Scientist: How does a binder grip a surface that mixes charged arginines, histidines, greasy side chains and exposed loop backbone? That is the problem posed by our target, a DUF4186 domain-containing protein from Actinomycetota.

Its sequence is: MHEQPTEEVRAVVQRITGYRFRSRFHLRRHEQAIVARDGMKLIRIHAADLLGARLAPAYPRNDGKQTPWGGHPVFRAQHATGTCCRGCLYRLHGIATGRALTAAELDYVCDVVCCWIGMEMADGPAVSPPPVPRRRSARGSGQGTLF

The starting minibinder, 94 residues long, is: MKITKIKIDLKNKIGKAKLTYDNGEEKILNVNKKPQKYGEIVFFDAVDEDGIEYQLYYDKADEPVFYLIDIESDDEYEVIVQDPGTAIVKKVRQ

Structure prediction before any mutation:
């Protein structure tokens, strides 16, 4: 039911993205394509999964330093909104360290992340028409390389 | 100053990437950690010899496209590998 951001969440996101360091983050074209392809309902499911595993524990593995800087819209959003580690979450959102997030706190962080993603997708001048996922005609190149 | 060439040499997801800049300078990034994965996306932490952090990643559905992020500058590059030793590198604007 609360798939759309509340006025409070929107205000928090606008405040944090107004900081000089945080204002530099934007969804890249390939991340916008993921949002367009998956839709915000699935993106929120992915956010809950990612944040529940990576941020919610009392002592996250790798101390939150393992949040990727890009590649998935949720990860980019985490850096933009200060939800990338428990230290940032405390400083910018007032959520205590040293204990697991409550269900309500996890839901709030998901709201914050999804609000930012939605705001980025609504800004049409940043992206040309979203590219369809590009596929090589030679499926299963099978070389075993990472690229 | 921007990256114009990237050579990625990873064996079993560990190895090196060599960056060449438009002024001719070169830099070696070391990939010494097991990659992270989410869905079809694979992420590699990379560091240069001064400890400056980078991230390489790709989406298996979009092979052979890689992305490189210089974490300090937030510069990002799209790397399209065409043949062994040949890649197209383009800076991502946003």
């Amino acid at each position: 039911m609360h798939e759309q951001p509340t006025e409070e969440v929107r205000a928090v996101v606008q405040r944090i993205t107004g900081y000089r360091f945080r204002s530099r983050f934007h969804l890249r074209r390939h991340e916008q394509a993921i949002v367009a392809r998956d839709g915000m309902k699935l993106i929120r499911i992915h956010a809950a999964d990612l944040l529940g595993a990576r941020l919610a524990p009392a002592y996250p593995r790798n101390d939150g330093k393992q949040t990727p800087w890009g590649g998935h819209p949720v990860f980019r959003a985490q850096h933009a909104t200060g939800t990338c580690c428990r230290g940032c979450l405390y400083r910018l959102h007032g959520i205590a360290t040293g204990r697991a997030l409550t269900a309500a706190e996890l839901d709030y962080v998901c709201d914050v992340v999804c609000c930012w993603i939605g705001m980025e997708m609504a800004d049409g001048p940043a992206v040309s028409p979203p590219p369809v996922p590009r596929r090589r005609s030679a499926r299963g190149s099978g070389q075993g390389t990472l690229f | 100053m921007k990256i114009t060439k990237i050579k990625i040499d990873l064996k079993n997801k560990i190895g090196k990437a060599k960056l060449t800049y438009d002024n001719g300078e070169e830099k070696i990034l070391n990939v010494n950690k097991k990659p992270q994965k989410y869905g079809e996306i694979v992420f590699f932490d990379a560091v240069d010899e001064d400890g400056i952090e980078y991230q390489l990643y790709y989406d298996k559905a979009d092979e052979p496209v890689f992305y490189l992020i210089d974490i300090e500058s937030d510069d990002e590059y799209e790397v399209i590998v065409q043949d062994p030793g040949t890649a197209i590198v383009k800076k991502v604007r946003q």

Colleague: Every structure and binding outcome here is a prediction, with no experimental measurement behind it.

Scientist: Is editing the binder's lysine 13 to glycine deleterious to binding?

Colleague: No, it is predicted to be neutral. Neither residue makes steady target contact from this loop. The pose shifts and the binder lets go of target Gln66 and Phe147, at no apparent cost. The starting design stays.

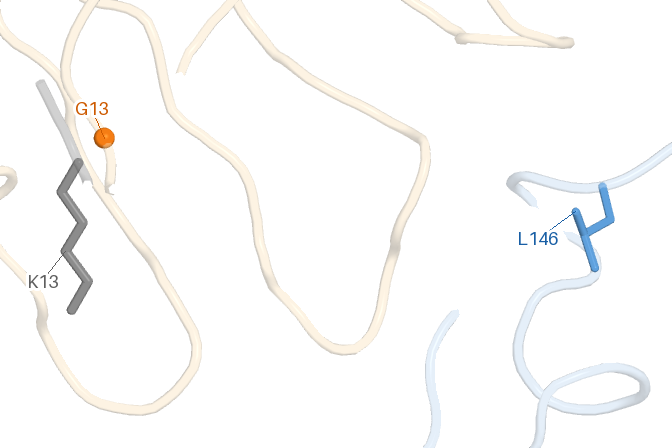
Lysine 13 to glycine with target Leu146, showing the old side chain in gray, the new residue in orange and the target in blue. The close-ups each come from a single predicted structure, whose polar contacts are dashed; only those that persist from model to model count as bonds in the text.

Scientist: Isoleucine 71 to tryptophan with aspartate 74 to asparagine: keep or toss?

Colleague: Toss; predicted binding is far worse. Binder Ile71 rests against target Trp69, while binder Asp74 forms salt bridges with target Arg28 and Arg76. The variant cannot be placed reliably, and this round cannot separate the edits.

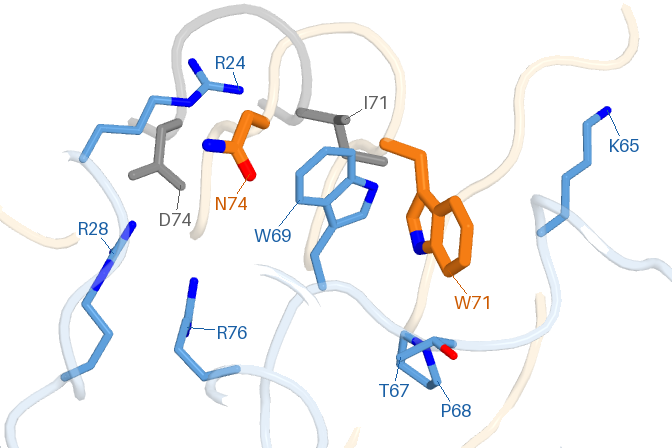
Isoleucine 71 to tryptophan and aspartate 74 to asparagine, with target residues including Arg28, Trp69 and Arg76.

Scientist: Does glutamine 55 to asparagine weaken or strengthen binding?

Colleague: It greatly weakens predicted binding, leaving the pose uncertain. From strand 6, Gln55 lies against target Pro68 and hydrogen-bonds to the target backbone at Trp69 and Gly70. Asparagine's amide, on a shorter chain, probably cannot reach.

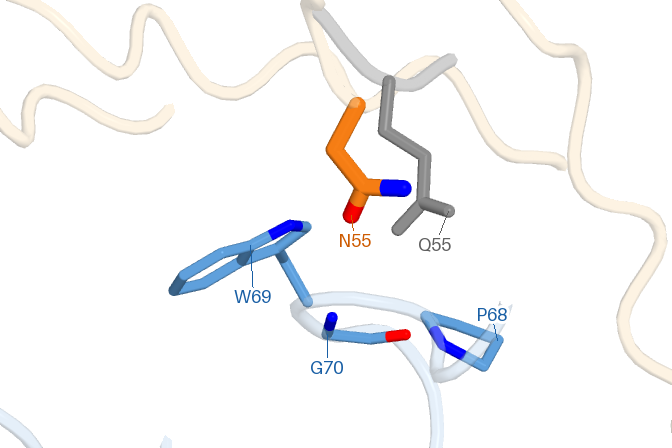
Glutamine 55 to asparagine, overlaid on the earlier pose, with target Pro68, Trp69 and Gly70.

Scientist: Is isoleucine 41 to methionine tolerated without loss of affinity?

Colleague: Yes, and computed affinity even improves, making this the best design so far. Ile41, on strand 5, touches target His72; the longer, flexible methionine also reaches Gly71, which may give a snugger fit. Elsewhere, binder Asp74 and Glu76 gain hydrogen bonds to target Trp69 and His30, respectively.

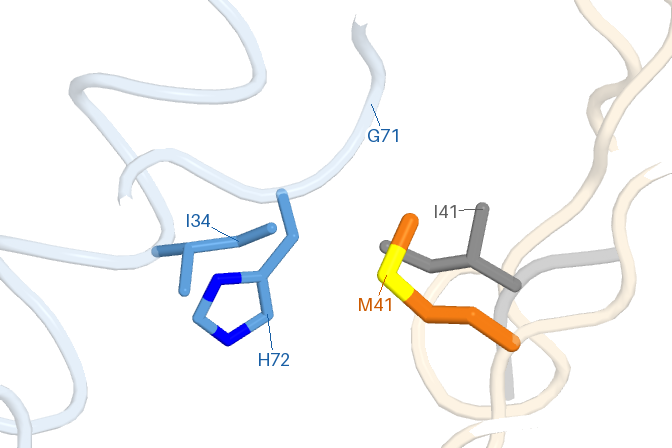
Isoleucine 41 to methionine, with target Ile34, Gly71 and His72.

Scientist: Is aspartate 74 to asparagine deleterious by itself?

Colleague: No, it is predicted to be highly advantageous, and it carries forward. This strand 8 residue gives up its salt bridges and its hydrogen bond to target Trp69, while its backbone still bonds to target Arg28. In a shifted pose, the neutral amide hydrogen-bonds to the target's Arg24 backbone and nestles against Arg24 and Phe25. Unlike aspartate, asparagine's side chain can donate hydrogen bonds, which may explain the gain. That casts suspicion on Trp71 in the earlier pair, although that design lacks Met41.

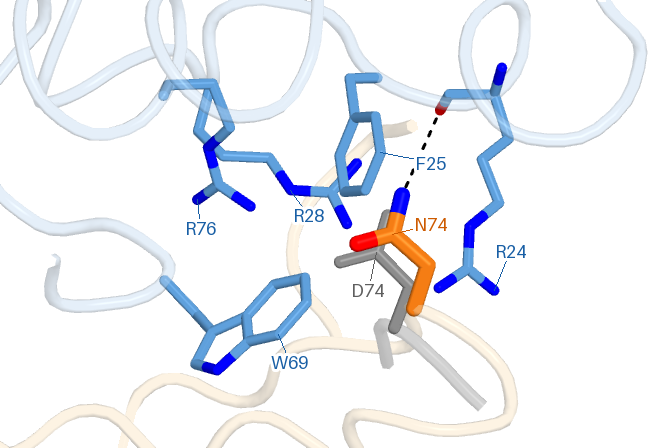
Aspartate 74 to asparagine, with target Arg24, Phe25, Arg28, Trp69 and Arg76.

Scientist: Glutamate 76 to tyrosine: keep or toss?

Colleague: Toss; modelled binding worsens sharply, with no dependable pose. Glu76, on strand 8, forms salt bridges with target Arg28 and Arg76. Its charge apparently pays off despite the target's nearby Glu31, and a bulky neutral ring cannot supply it.

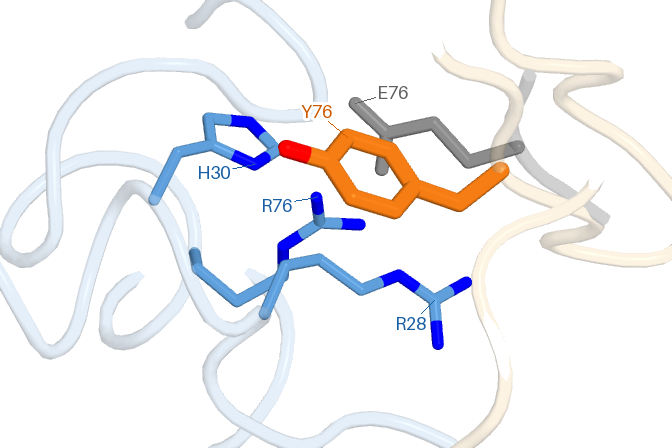
Glutamate 76 to tyrosine, overlaid on the earlier pose, with target Arg28, His30 and Arg76.

Scientist: Does tyrosine 38 to phenylalanine weaken or strengthen binding?

Colleague: Neither; predicted binding is steady. From strand 4, either ring sits against target Leu50, His72 and Phe75, so the hydroxyl seems dispensable. Binder Ile71 loses its backbone hydrogen bond to target Arg24 without evident penalty. Tyr38 stays.

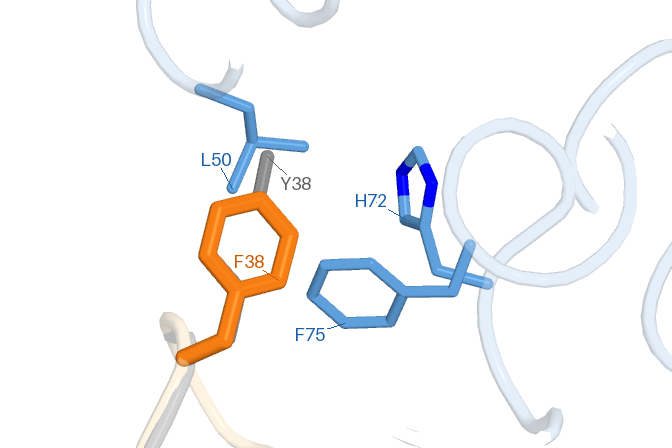
Tyrosine 38 to phenylalanine, with the old binder overlaid on the new pose beside target Leu50, His72 and Phe75.

Scientist: Are methionine 41 to leucine and aspartate 75 to tyrosine tolerated together?

Colleague: No, predicted affinity drops. Leu41 still touches target Gly71 and His72. On strand 8, Asp75 grazes target Arg28, whereas Tyr75 finds no lasting partner. The pose moves, but the contacts single out neither edit.

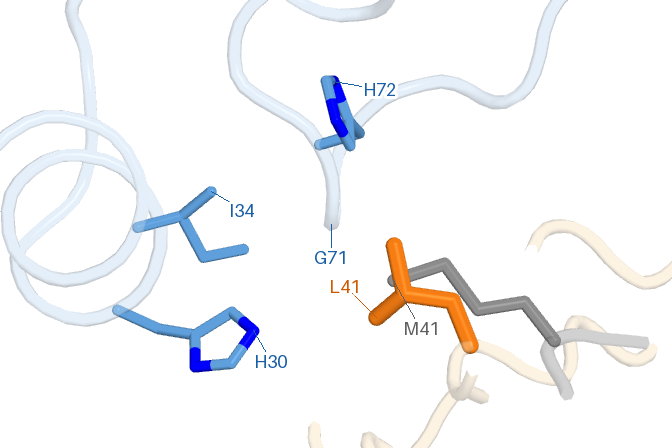
Methionine 41 to leucine, with target His30, Ile34, Gly71 and His72.

Scientist: Is glycine 39 to lysine with valine 92 to isoleucine deleterious?

Colleague: No, the pair is predicted to be advantageous, and both loop edits join the best design so far. Where Gly39 has no stable contact, Lys39 leans against target His46 and hydrogen-bonds to it. Val92 rests on target Arg28, which Ile92 only brushes. The His46 contact may help, but the pose also shifts and neither edit is tested alone.

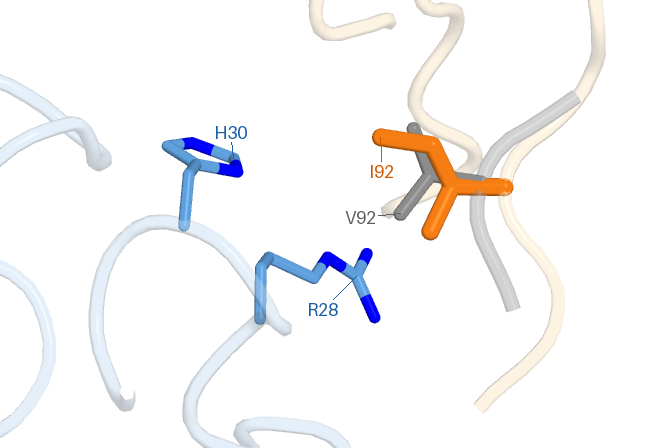
Valine 92 to isoleucine, with the old binder overlaid on the new pose beside target Arg28 and His30.

Scientist: Isoleucine 92 to tryptophan: keep or toss?

Colleague: Toss; computed binding worsens. The light touch on target Arg28 disappears, the pose shifts, and binder Ile71 loses its backbone bond to target Arg24. The large ring seems to find nowhere to settle on the target.

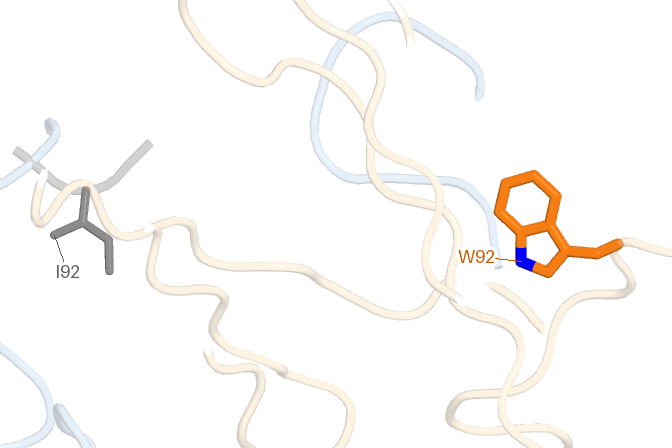
Isoleucine 92 to tryptophan, with the old binder overlaid on the new pose and no target residue close enough to draw.

Scientist: Do leucine 10 to phenylalanine and glutamine 36 to phenylalanine weaken or strengthen binding?

Colleague: Together they greatly weaken predicted binding. On strand 4, Phe36 trades glutamine's hydrogen bond to target Arg54 for packing against Arg54, Pro68 and Phe75. Position 10, on strand 1, has no steady target contact either way. The lost polar bond or a disturbed fold could be responsible.

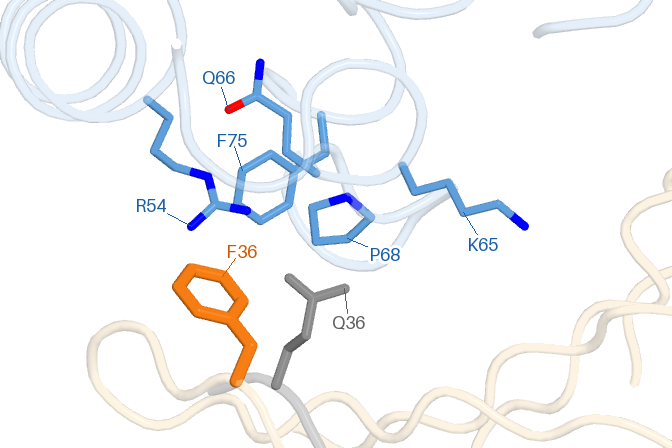
Glutamine 36 to phenylalanine, with target residues including Arg54, Pro68 and Phe75.

Scientist: Is leucine 56 to glutamine tolerated without loss of affinity?

Colleague: No, expected affinity falls steeply, and no reliable pose emerges. Leu56 makes no steady target contact, but lies on strand 6 between binder Gln55 and Tyr57. Strand side chains alternate faces, so it probably points into the binder's core, where a polar amide would be disruptive.

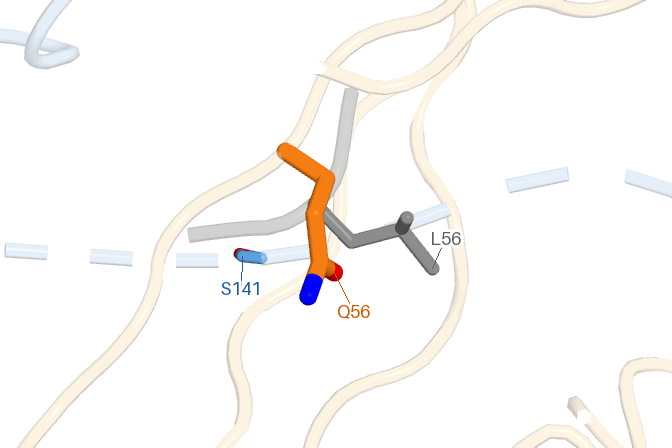
Leucine 56 to glutamine, overlaid on the earlier pose, with target Ser141.

Scientist: Is lysine 13 to tyrosine with tyrosine 38 to phenylalanine deleterious?

Colleague: Yes, it is predicted to be deleterious. The pose shifts, yet Tyr13 does not engage the target and Phe38 keeps the same partners. Phe38 alone is neutral in an earlier design, which suggests Tyr13 as the cause, though the contacts do not explain why.

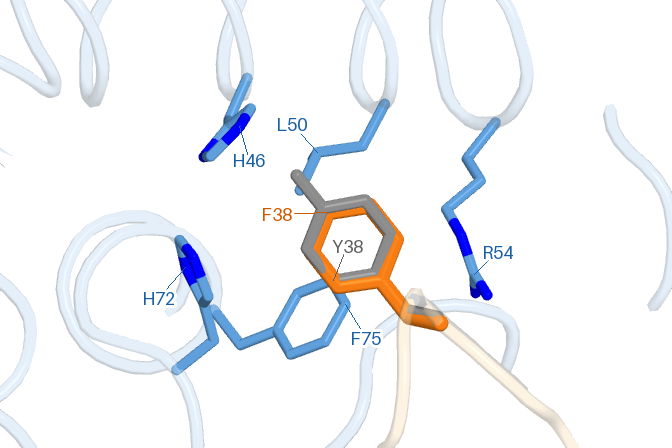
Tyrosine 38 to phenylalanine, with the old binder overlaid on the new pose beside target His46, Leu50, Arg54, His72 and Phe75.

Scientist: Isoleucine 92 to lysine: keep or toss?

Colleague: Toss; predicted binding worsens. As with tryptophan, the glancing contact with target Arg28 goes and the pose moves. Charge repulsion cannot explain both results; perhaps this loop position prefers a compact hydrophobic residue.

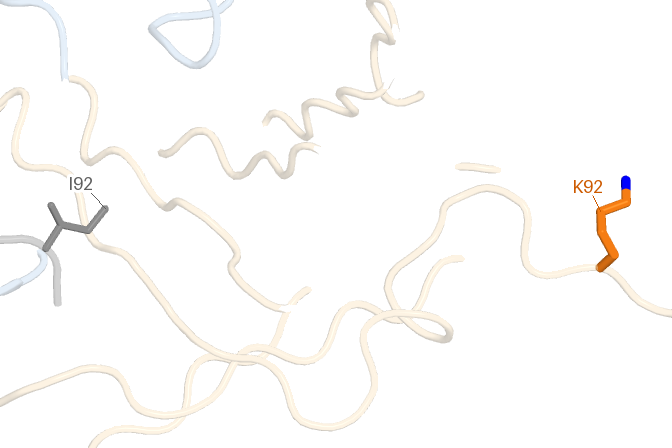
Isoleucine 92 to lysine, with the old binder overlaid on the new pose and no target residue near enough to show.

Scientist: Does tyrosine 38 to arginine weaken or strengthen binding?

Colleague: It severely weakens modelled binding, and the binder's placement becomes uncertain. A positive charge probably suits the largely nonpolar patch of target Leu50, His72 and Phe75 much less than a ring does.

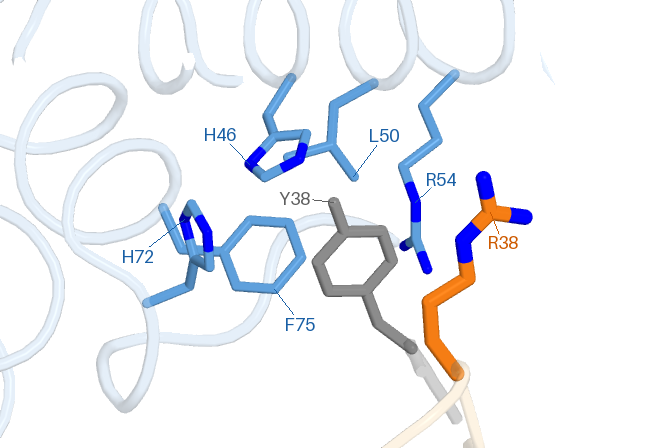
Tyrosine 38 to arginine, overlaid on the earlier pose, with target His46, Leu50, Arg54, His72 and Phe75.

Scientist: Is tyrosine 38 to methionine tolerated?

Colleague: No, much predicted affinity is lost. Met38 still meets target Leu50, His72 and Phe75, but packing lapses between binder Lys39 and target His46, and between binder Gln55 and target Trp69. Given the phenylalanine and arginine results, a flat aromatic shape seems to matter beyond greasiness.

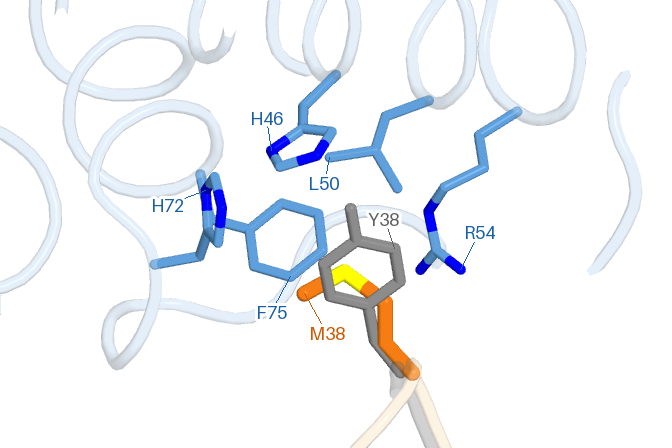
Tyrosine 38 to methionine, with target His46, Leu50, Arg54, His72 and Phe75.

Scientist: Which design is best overall?

Colleague: The one carrying Lys39, Met41, Asn74 and Ile92. It is predicted to bind far better than the start, with a confidently modelled interface.

Its sequence is: MKITKIKIDLKNKIGKAKLTYDNGEEKILNVNKKPQKYKEMVFFDAVDEDGIEYQLYYDKADEPVFYLIDIESNDEYEVIVQDPGTAIVKKIRQ

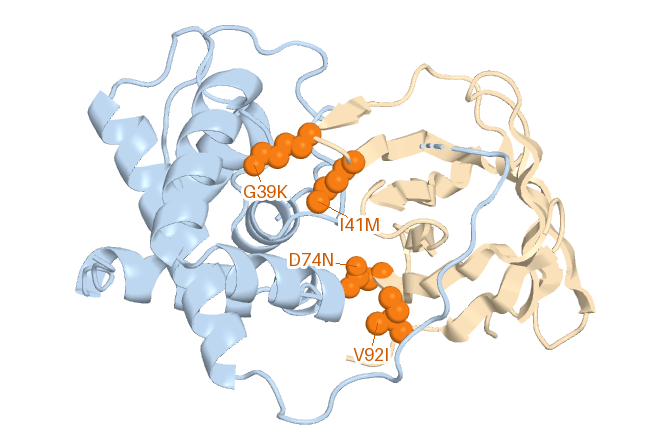
The final complex, with the target pale blue, the binder pale orange and side chains that differ from the start as orange spheres.

Scientist: What does this target want from a binder?

Colleague: The predictions favor an aromatic ring at binder position 38 against target Leu50, His72 and Phe75, and methionine at 41 against target Gly71 and His72. They favor amides that reach the target backbone: glutamine at 55 for Trp69, and asparagine at 74 for Arg24. At 76 they favor glutamate, paired with target Arg28 and Arg76.

With less certainty, since the evidence includes paired edits, they favor Gln36 facing target Arg54, Lys39 facing target His46, and a compact hydrophobic residue at 92. Binder Phe43, Tyr57, Tyr67 and Ile69 add packing, though no round tests them.

They argue against shortening Gln55, replacing Glu76 with a neutral ring, removing the ring at 38, making Leu56 polar, putting tryptophan or lysine at 92 and, probably, putting tryptophan at 71.